The starting design is a 90-residue minibinder that lays two helices against SSU ribosomal protein S1p from an uncultured Gammaproteobacteria bacterium.

Target sequence: MEEDDFMSYASTHKKGSIVEVTVAEVTSSGAVVELADEITGYLKAGEISEERVDDVSTVLKVGDKIEVAIVNIDRKTRNISVSIKAKNSAEEKAAMANYNKQSSDAVEGATLGDLLKKAKQ

Starting sequence: SMRRLRRELREDQRIERQLKVFYGRFARNQRRLRREIARSGGREGARLRTQLENAQQGERVIRNLIGLFQFRIARTKREMREERRHHHHQ

Computed backbone of the complex, before any changes:
Amino acid sequence: MEEDDFMSYASTHKKGSIVEVTVAEVTSSGAVVELADEITGYLKAGEISEERVDDVSTVLKVGDKIEVAIVNIDRKTRNISVSIKAKNSAEEKAAMANYNKQSSDAVEGATLGDLLKKAKQ
Amino acid sequence: SMRRLRRELREDQRIERQLKVFYGRFARNQRRLRREIARSGGREGARLRTQLENAQQGERVIRNLIGLFQFRIARTKREMREERRHHHHQ
């Protein structure tokens, strides 16, 4: 029906929100995802992984349920951009804030934080 | 060069092993926390549930990192196979 389902979604979600989405379409350069009924967003290949992804269809399939962060909501164009990398980075930040409560001892001379840094290199 | 590729492979394999040890620690800690939660209530139970949520988040981070390094390892092994074909009889 109407109309401002997009505006309702945009008013209740903001940049940085972590949401579960369903992959609706896949191309080599990205994927269209469904955030809610009749609300879609776009996931660029460069936003999937720290490693280069040349063809999104090799890592995502239509129907996959994935968690992403909302990167941008453009009210004029009604475009929503999402990112797996941003979601992972937010999780890493939160996990590092709680790291010492779990198991902080190094393994073979490296902490979990050390290994996270190597992942970014 | 083959020397660079071998170095990269060994380093990434070592990192994968380290991550799997961290994964095991988080899994055991989660089992411990679940047992403590089962016999707790009130503020202590709530505090323990927060700790369990943090451990679950850490586990997801570690699992994602293991996947990343498994991807890197697979890519390096493919590159080494290409290099071996070039130098097959040398």

On binder helix 1, I15, Q18, L19 and F22 gather around the target's helical L115, while Q18, V21, F22 and R25 follow the target loop from D105 to T111. On helix 2, N54, R60, V61 and N64 face the target helix spanning N88 to N98. Binder I62, L65 and F69 meet target L112, L116 and A119, and binder L68, F71, R72 and R75 surround target E51, in another loop.

All structures and effects on binding here are computed predictions, not measurements. Each variant is built on and compared with the template, the best design so far.

## Variant 1

With I15V, R25Y, V61T and L65I, the binder is predicted to underperform the template by far. I15 and L65 originally touch target L115 and L116, R25 hydrogen-bonds to the backbone of target D105, and V61 lies against target E91 and E92. The variant cannot be placed reliably, so its contacts are unknown. Added β-branching at 15 and 65 may strain the helices, but no change is isolated.

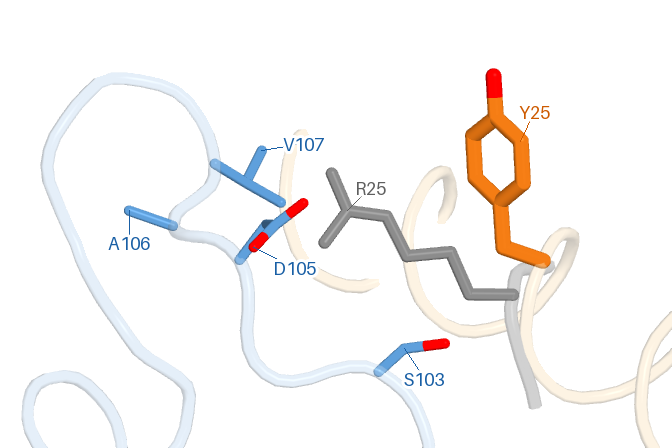
R25Y, overlaid on the template's pose near target D105 and V107, with the old side chain gray, the new one orange and target residues blue. These views use one predicted model apiece and draw its polar contacts as dashes; the text goes by what most predictions agree on, which may be fewer bonds.

## Variant 2

Once F22W, Q51N, R60K and V61Y are made, binding is expected to decrease sharply. In the template, F22 nestles among target V107, T111, L112 and L115, R60 pairs with target E91, and Q51 has no steady partner. No dependable complex emerges. The larger rings at 22 and 61 could crowd the interface.

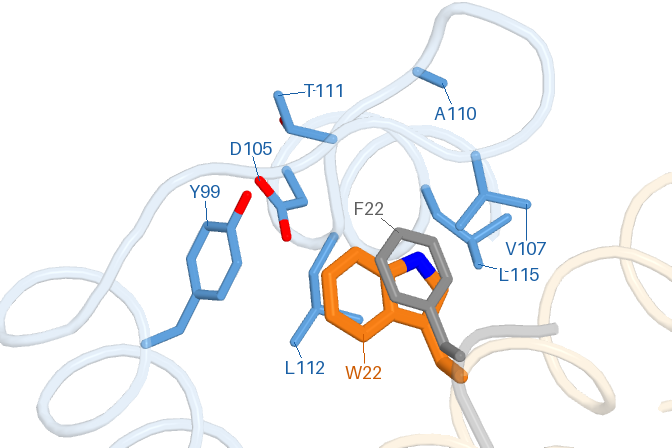
F22W beside target V107, T111, L112 and L115.

## Variant 3

With R25H, the binder is expected to bind about as tightly. Arginine's hydrogen bond to the backbone of target D105 gives way to packing and a backbone hydrogen bond between histidine and target Q102, while binder F22 gains contact with D105. The exchange appears roughly even, and the template keeps R25.

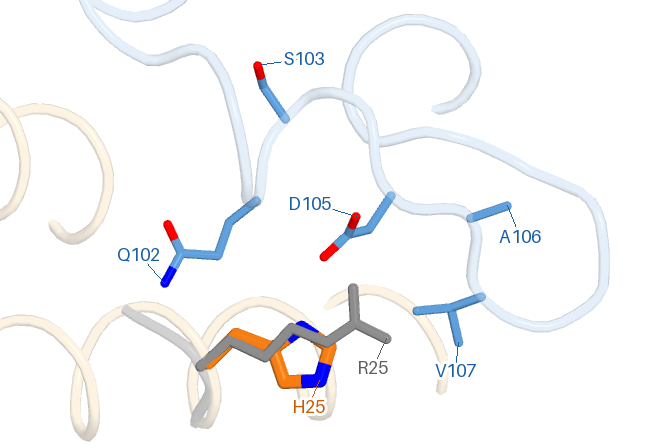
R25H near target Q102 and D105.

## Variant 4

For L19P, F26L, A55S and L68F, the predicted consequence is a large loss in binding. Template L19 rests on target L115 and L68 on target E51 and A119, whereas F26 and A55 make little or no contact. The variant's position is uncertain. Proline lacks the backbone hydrogen-bond donor a helix needs, making L19P a plausible but unproven cause.

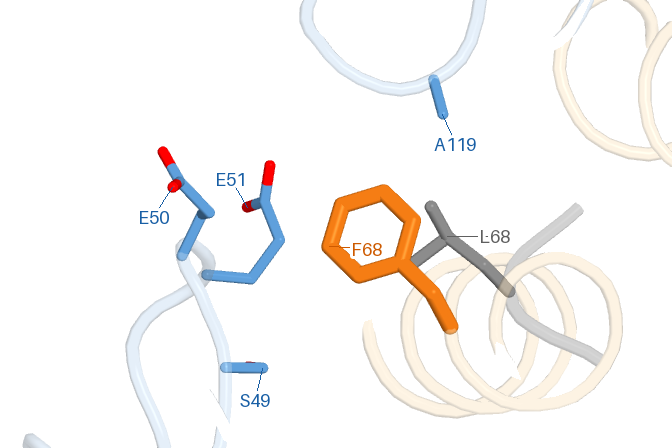
L68F beside target E50, E51 and A119.

## Variant 5

The modelled affinity conferred by R60E, V61A, L65F and F71L trails the template's by a wide margin. No trustworthy arrangement replaces the old contacts with target E91, E92, L116 and E51. R60E puts a negative charge where arginine forms a salt bridge with target E91, so repulsion may compound the reshaping of the nonpolar side chains.

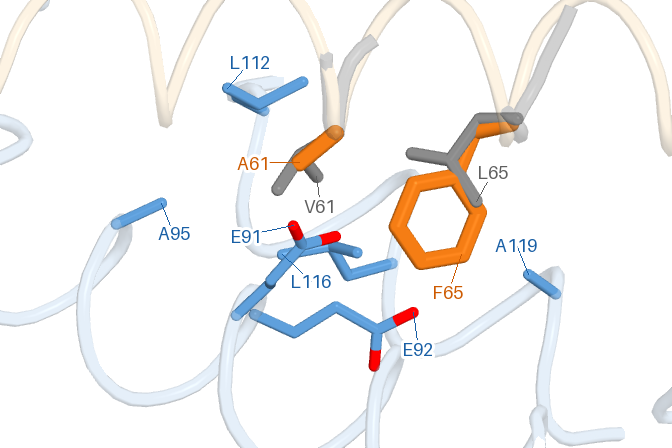
L65F and V61A, overlaid on the template's pose near target E91, E92 and L116.

## Variant 6

Introduce F22Q and the prediction is a steep decline in binding. The phenylalanine ring lies against target V107, T111, L112 and L115, and with glutamine the binder has no well-defined placement. Because this change stands alone, it singles out position 22. A flexible, polar amide probably cannot cover this largely hydrophobic patch as the ring does.

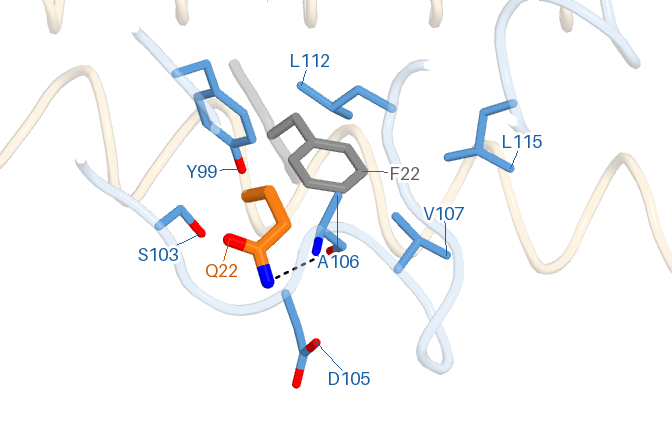
F22Q among target V107, L112 and L115.

## Variant 7

Carrying E11D, I15M, L19D and N54G, the binder is computed to fall far short of the template. There, E11 pairs with target K118, I15 and L19 cover target L115, and N54 hydrogen-bonds to target N98. The new contacts are unresolved. Aspartate at 19 would be costly to bury against leucine, and glycine may loosen helix 2.

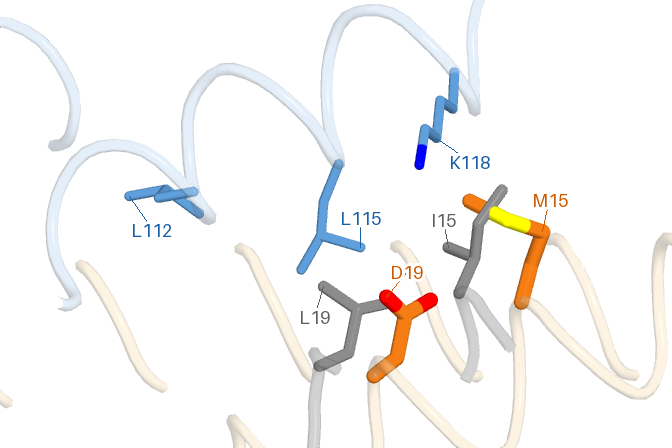
I15M and L19D near target L115 and K118.

## Variant 8

Once N29T, N54T, R60H and R72K are made, binding is expected to drop greatly. Template N29 has no regular partner, but N54, R60 and R72 make polar links to target N98, E91 and E51, respectively. The variant finds no convincing fit. Its side chains may not reach those partners, and histidine is mostly uncharged at neutral pH.

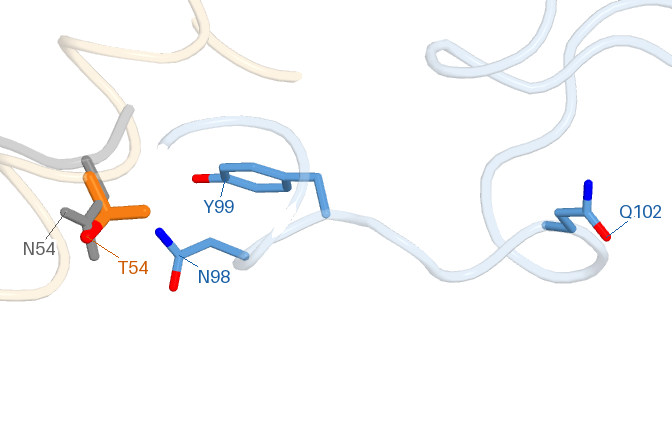
N54T beside target N98, Y99 and Q102.

## Variant 9

With E11D, I15F, R60A and L65V, the binder is expected to bind much less tightly. Alanine cannot keep R60's salt bridge to target E91, and the shorter residues at 11 and 65 may withdraw from target K118 and L116. Phenylalanine adds bulk where I15 meets target L115. Without a reliable complex, these effects remain conjecture.

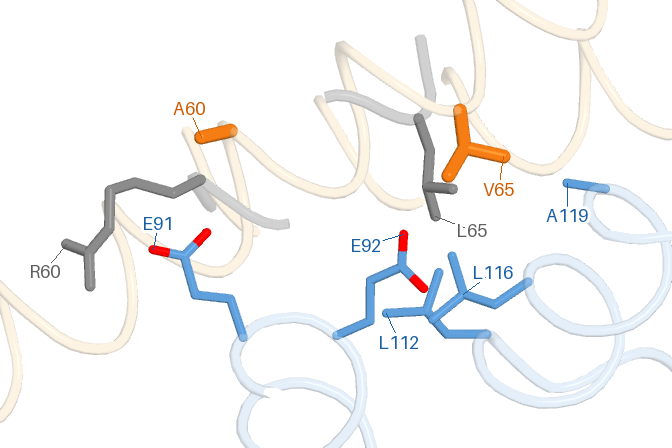
L65V and R60A near target E91 and L116.

## Variant 10

For Q18H, Q57L, I62L and F71R, the computed result is a loss in binding. H18 hydrogen-bonds to target E108 but lacks glutamine's bond to the backbone of target V107. L57 settles against target E91, A94 and A95, which Q57 only grazes, while L62 and R71 draw back from target L112 and E51.

Elsewhere, binder R25 trades its backbone bond with target D105 for a salt bridge, and V61 gains target A95. Binder L68 loses target A119, and R72 loses its salt bridge to target E51. The losses seem to outweigh the gains, though this variant cannot apportion them.

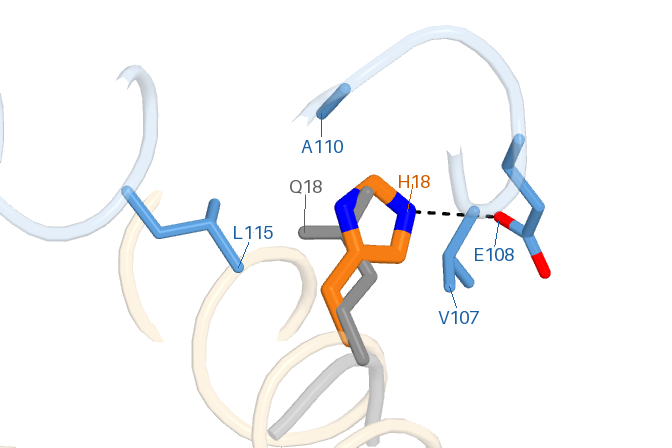
Q18H beside target V107, E108 and L115.

## Variant 11

The predicted affinity with N29E, N54G, L65M and R72W lies far below the template's. Glycine removes the side chain that bonds to target N98, tryptophan removes a charge paired with target E51, and methionine replaces the leucine on target L116. The binder's placement is unclear, but losing polar links at both ends of helix 2's contact surface could explain the result.

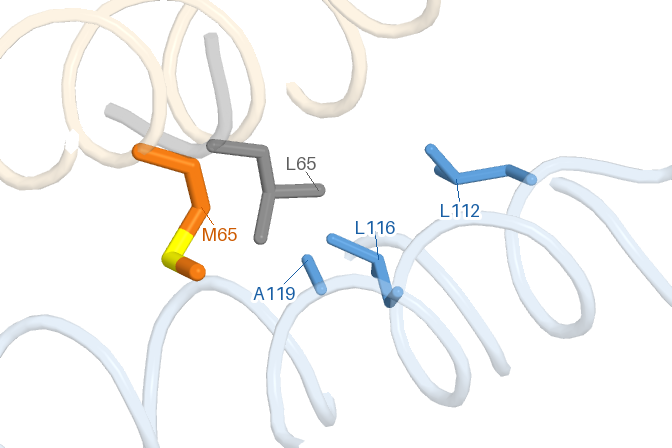
L65M near target L112, L116 and A119.

## Variant 12

Introduce Q18E, L19Y, R25G and A55L and modelled binding declines severely. Template Q18 and R25 hydrogen-bond to the target loop's backbone, L19 touches target L115, and A55 has no lasting contact. No credible complex results. Glutamate may be repelled by target E108, while glycine leaves no side chain to reach target D105.

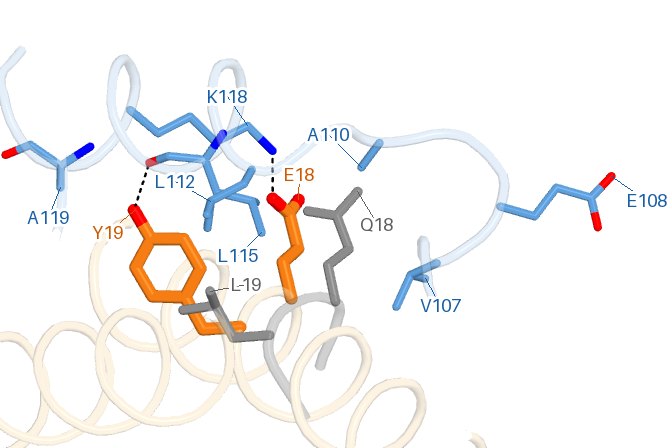
Q18E and L19Y near target V107, E108 and L115.

## Variant 13

With Q57L alone, the binder is predicted to outperform the template by far. Glutamine only brushes target E91, A94, A95 and N98, whereas leucine packs against E91, A94 and A95. The alanine methyl groups and the glutamate's carbon chain offer a nonpolar surface that leucine probably buries well. The same change appears in variant 10, so its companions there evidently mask its benefit. This variant becomes the template.

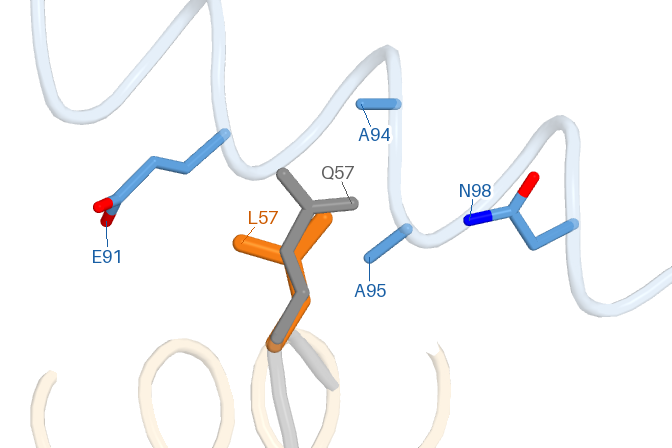
Q57L beside target E91, A94, A95 and N98.

## Variant 14

Once L19V, V61A, L68M and R75K are added, binding is expected to decrease steeply. Template L19 meets target L115, V61 meets target E91 and E92, and L68 and R75 both engage target E51. The variant has no secure position. Trimming residues 19 and 61 may leave gaps beneath both helices.

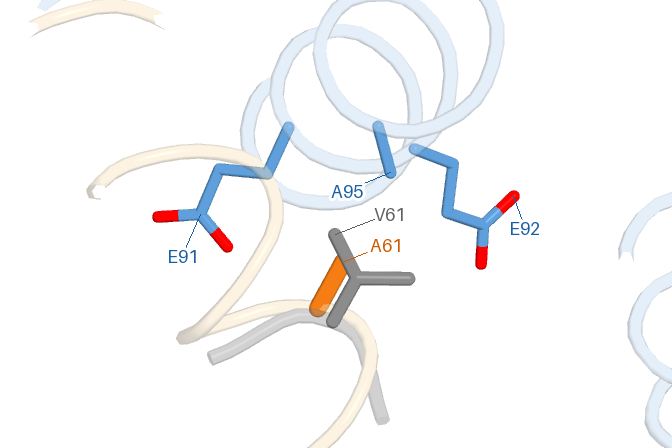
V61A near target E91, E92 and A95.

## Variant 15

With F22Y, R25L, L57K and R72K, the binder is expected to bind far less tightly. Tyrosine adds a hydroxyl to the ring lying on target V107, L112 and L115, and K57 brings charge toward target A94 and A95. The arginines that engage target D105 and E51 are also replaced. The new contacts cannot be assigned, but polar groups on nonpolar patches are a likely cost.

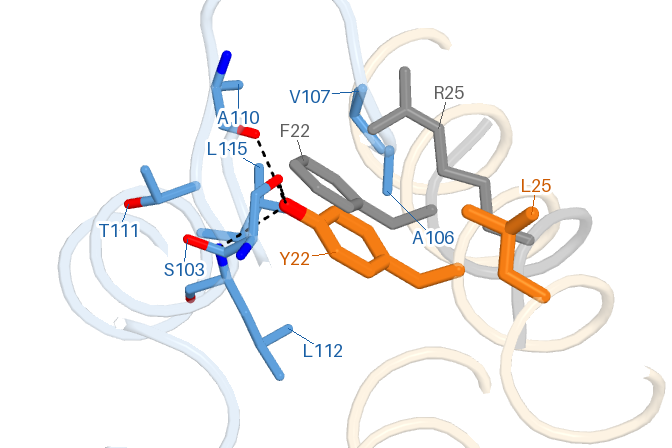
F22Y and R25L near target V107, L112 and L115.

## Variant 16

For I15T, V21A, I62V and F71M, the predicted consequence is a gain in binding. T15 only skims target L115 and K118, as V62 does target L112, where both isoleucines made firmer contact. Residue 21 shifts from target V107 to E108, and M71 keeps the contact with target E51.

Binder F22 gains target Y99, V61 gains target A95, and R72 bonds to the backbone of target K118. Meanwhile, binder E11 loses its salt bridge to K118 and Q18 releases target V107. Smaller side chains may let the helices settle differently, although the contacts do not clearly explain the gain. All four changes enter the template together.

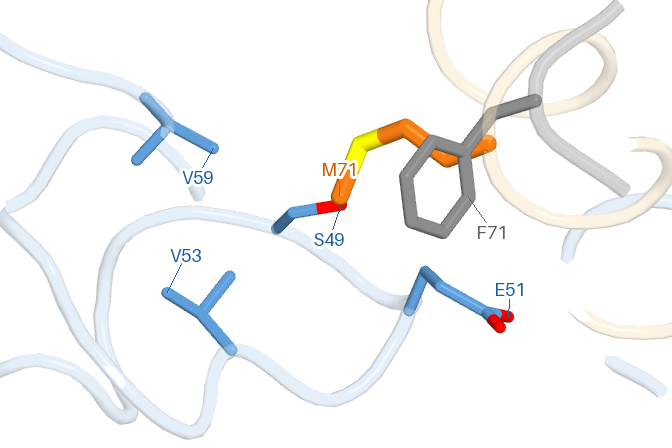
F71M beside target S49, E51 and V53.

## Variant 17

The computed affinity conferred by M71I trails that of the template. Isoleucine keeps methionine's contact with target E51 and adds target V53 and V59, and binder N64 gains a hydrogen bond to target E91. However, binder A21, F22 and R72 lose their packing against target E108, Y99 and A119, respectively. The branched residue may improve the local fit while displacing the binder elsewhere. M71 stays.

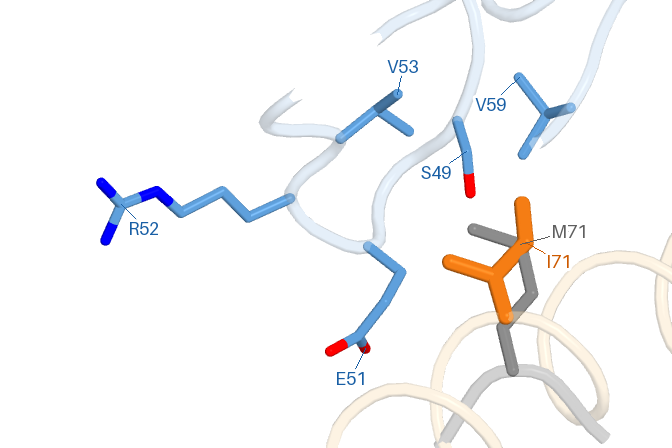
M71I near target E51, V53 and V59.

## The final design

The best design is variant 16, which carries I15T, V21A, Q57L, I62V and F71M and is predicted to bind far better than the start.

Final sequence: SMRRLRRELREDQRTERQLKAFYGRFARNQRRLRREIARSGGREGARLRTQLENAQLGERVVRNLIGLFQMRIARTKREMREERRHHHHQ

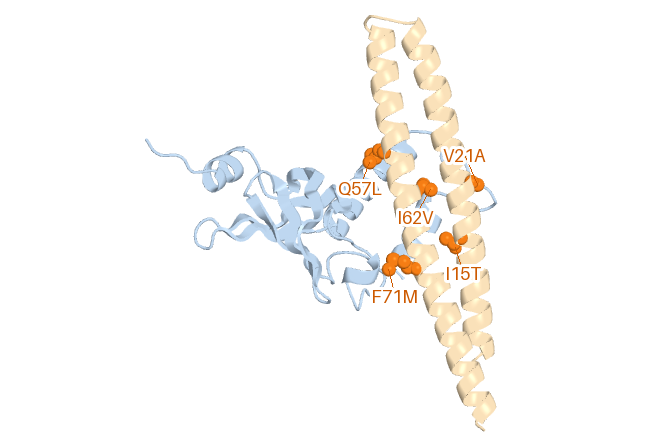
The final complex, with the target pale blue, the binder pale orange and side chains that differ from the start as orange spheres.

The predictions favor a hydrophobic core with polar links around it. The clearest evidence supports phenylalanine at binder position 22, against target V107, L112 and L115, and leucine at 57, against target E91, A94 and A95. Methionine is preferred to isoleucine at 71, while 25 accepts arginine or histidine in the starting design. Smaller residues at 15, 21 and 62 are supported only as a group with M71.

The modelled contacts also suggest keeping nonpolar L19, V61, L65, L68 and F69 against the target helices. Around them, the amides of binder Q18, N54 and N64 bond to the target's E108 backbone, N98 and N88. Binder R60 pairs with target E91, and R72 and R75 with target E51. None of these positions is tested alone.

The predictions disfavor glutamine at 22 and, less certainly, charge on the nonpolar patches, acidic residues facing the target's glutamates, much bulkier side chains in the core, and proline or glycine within the helices.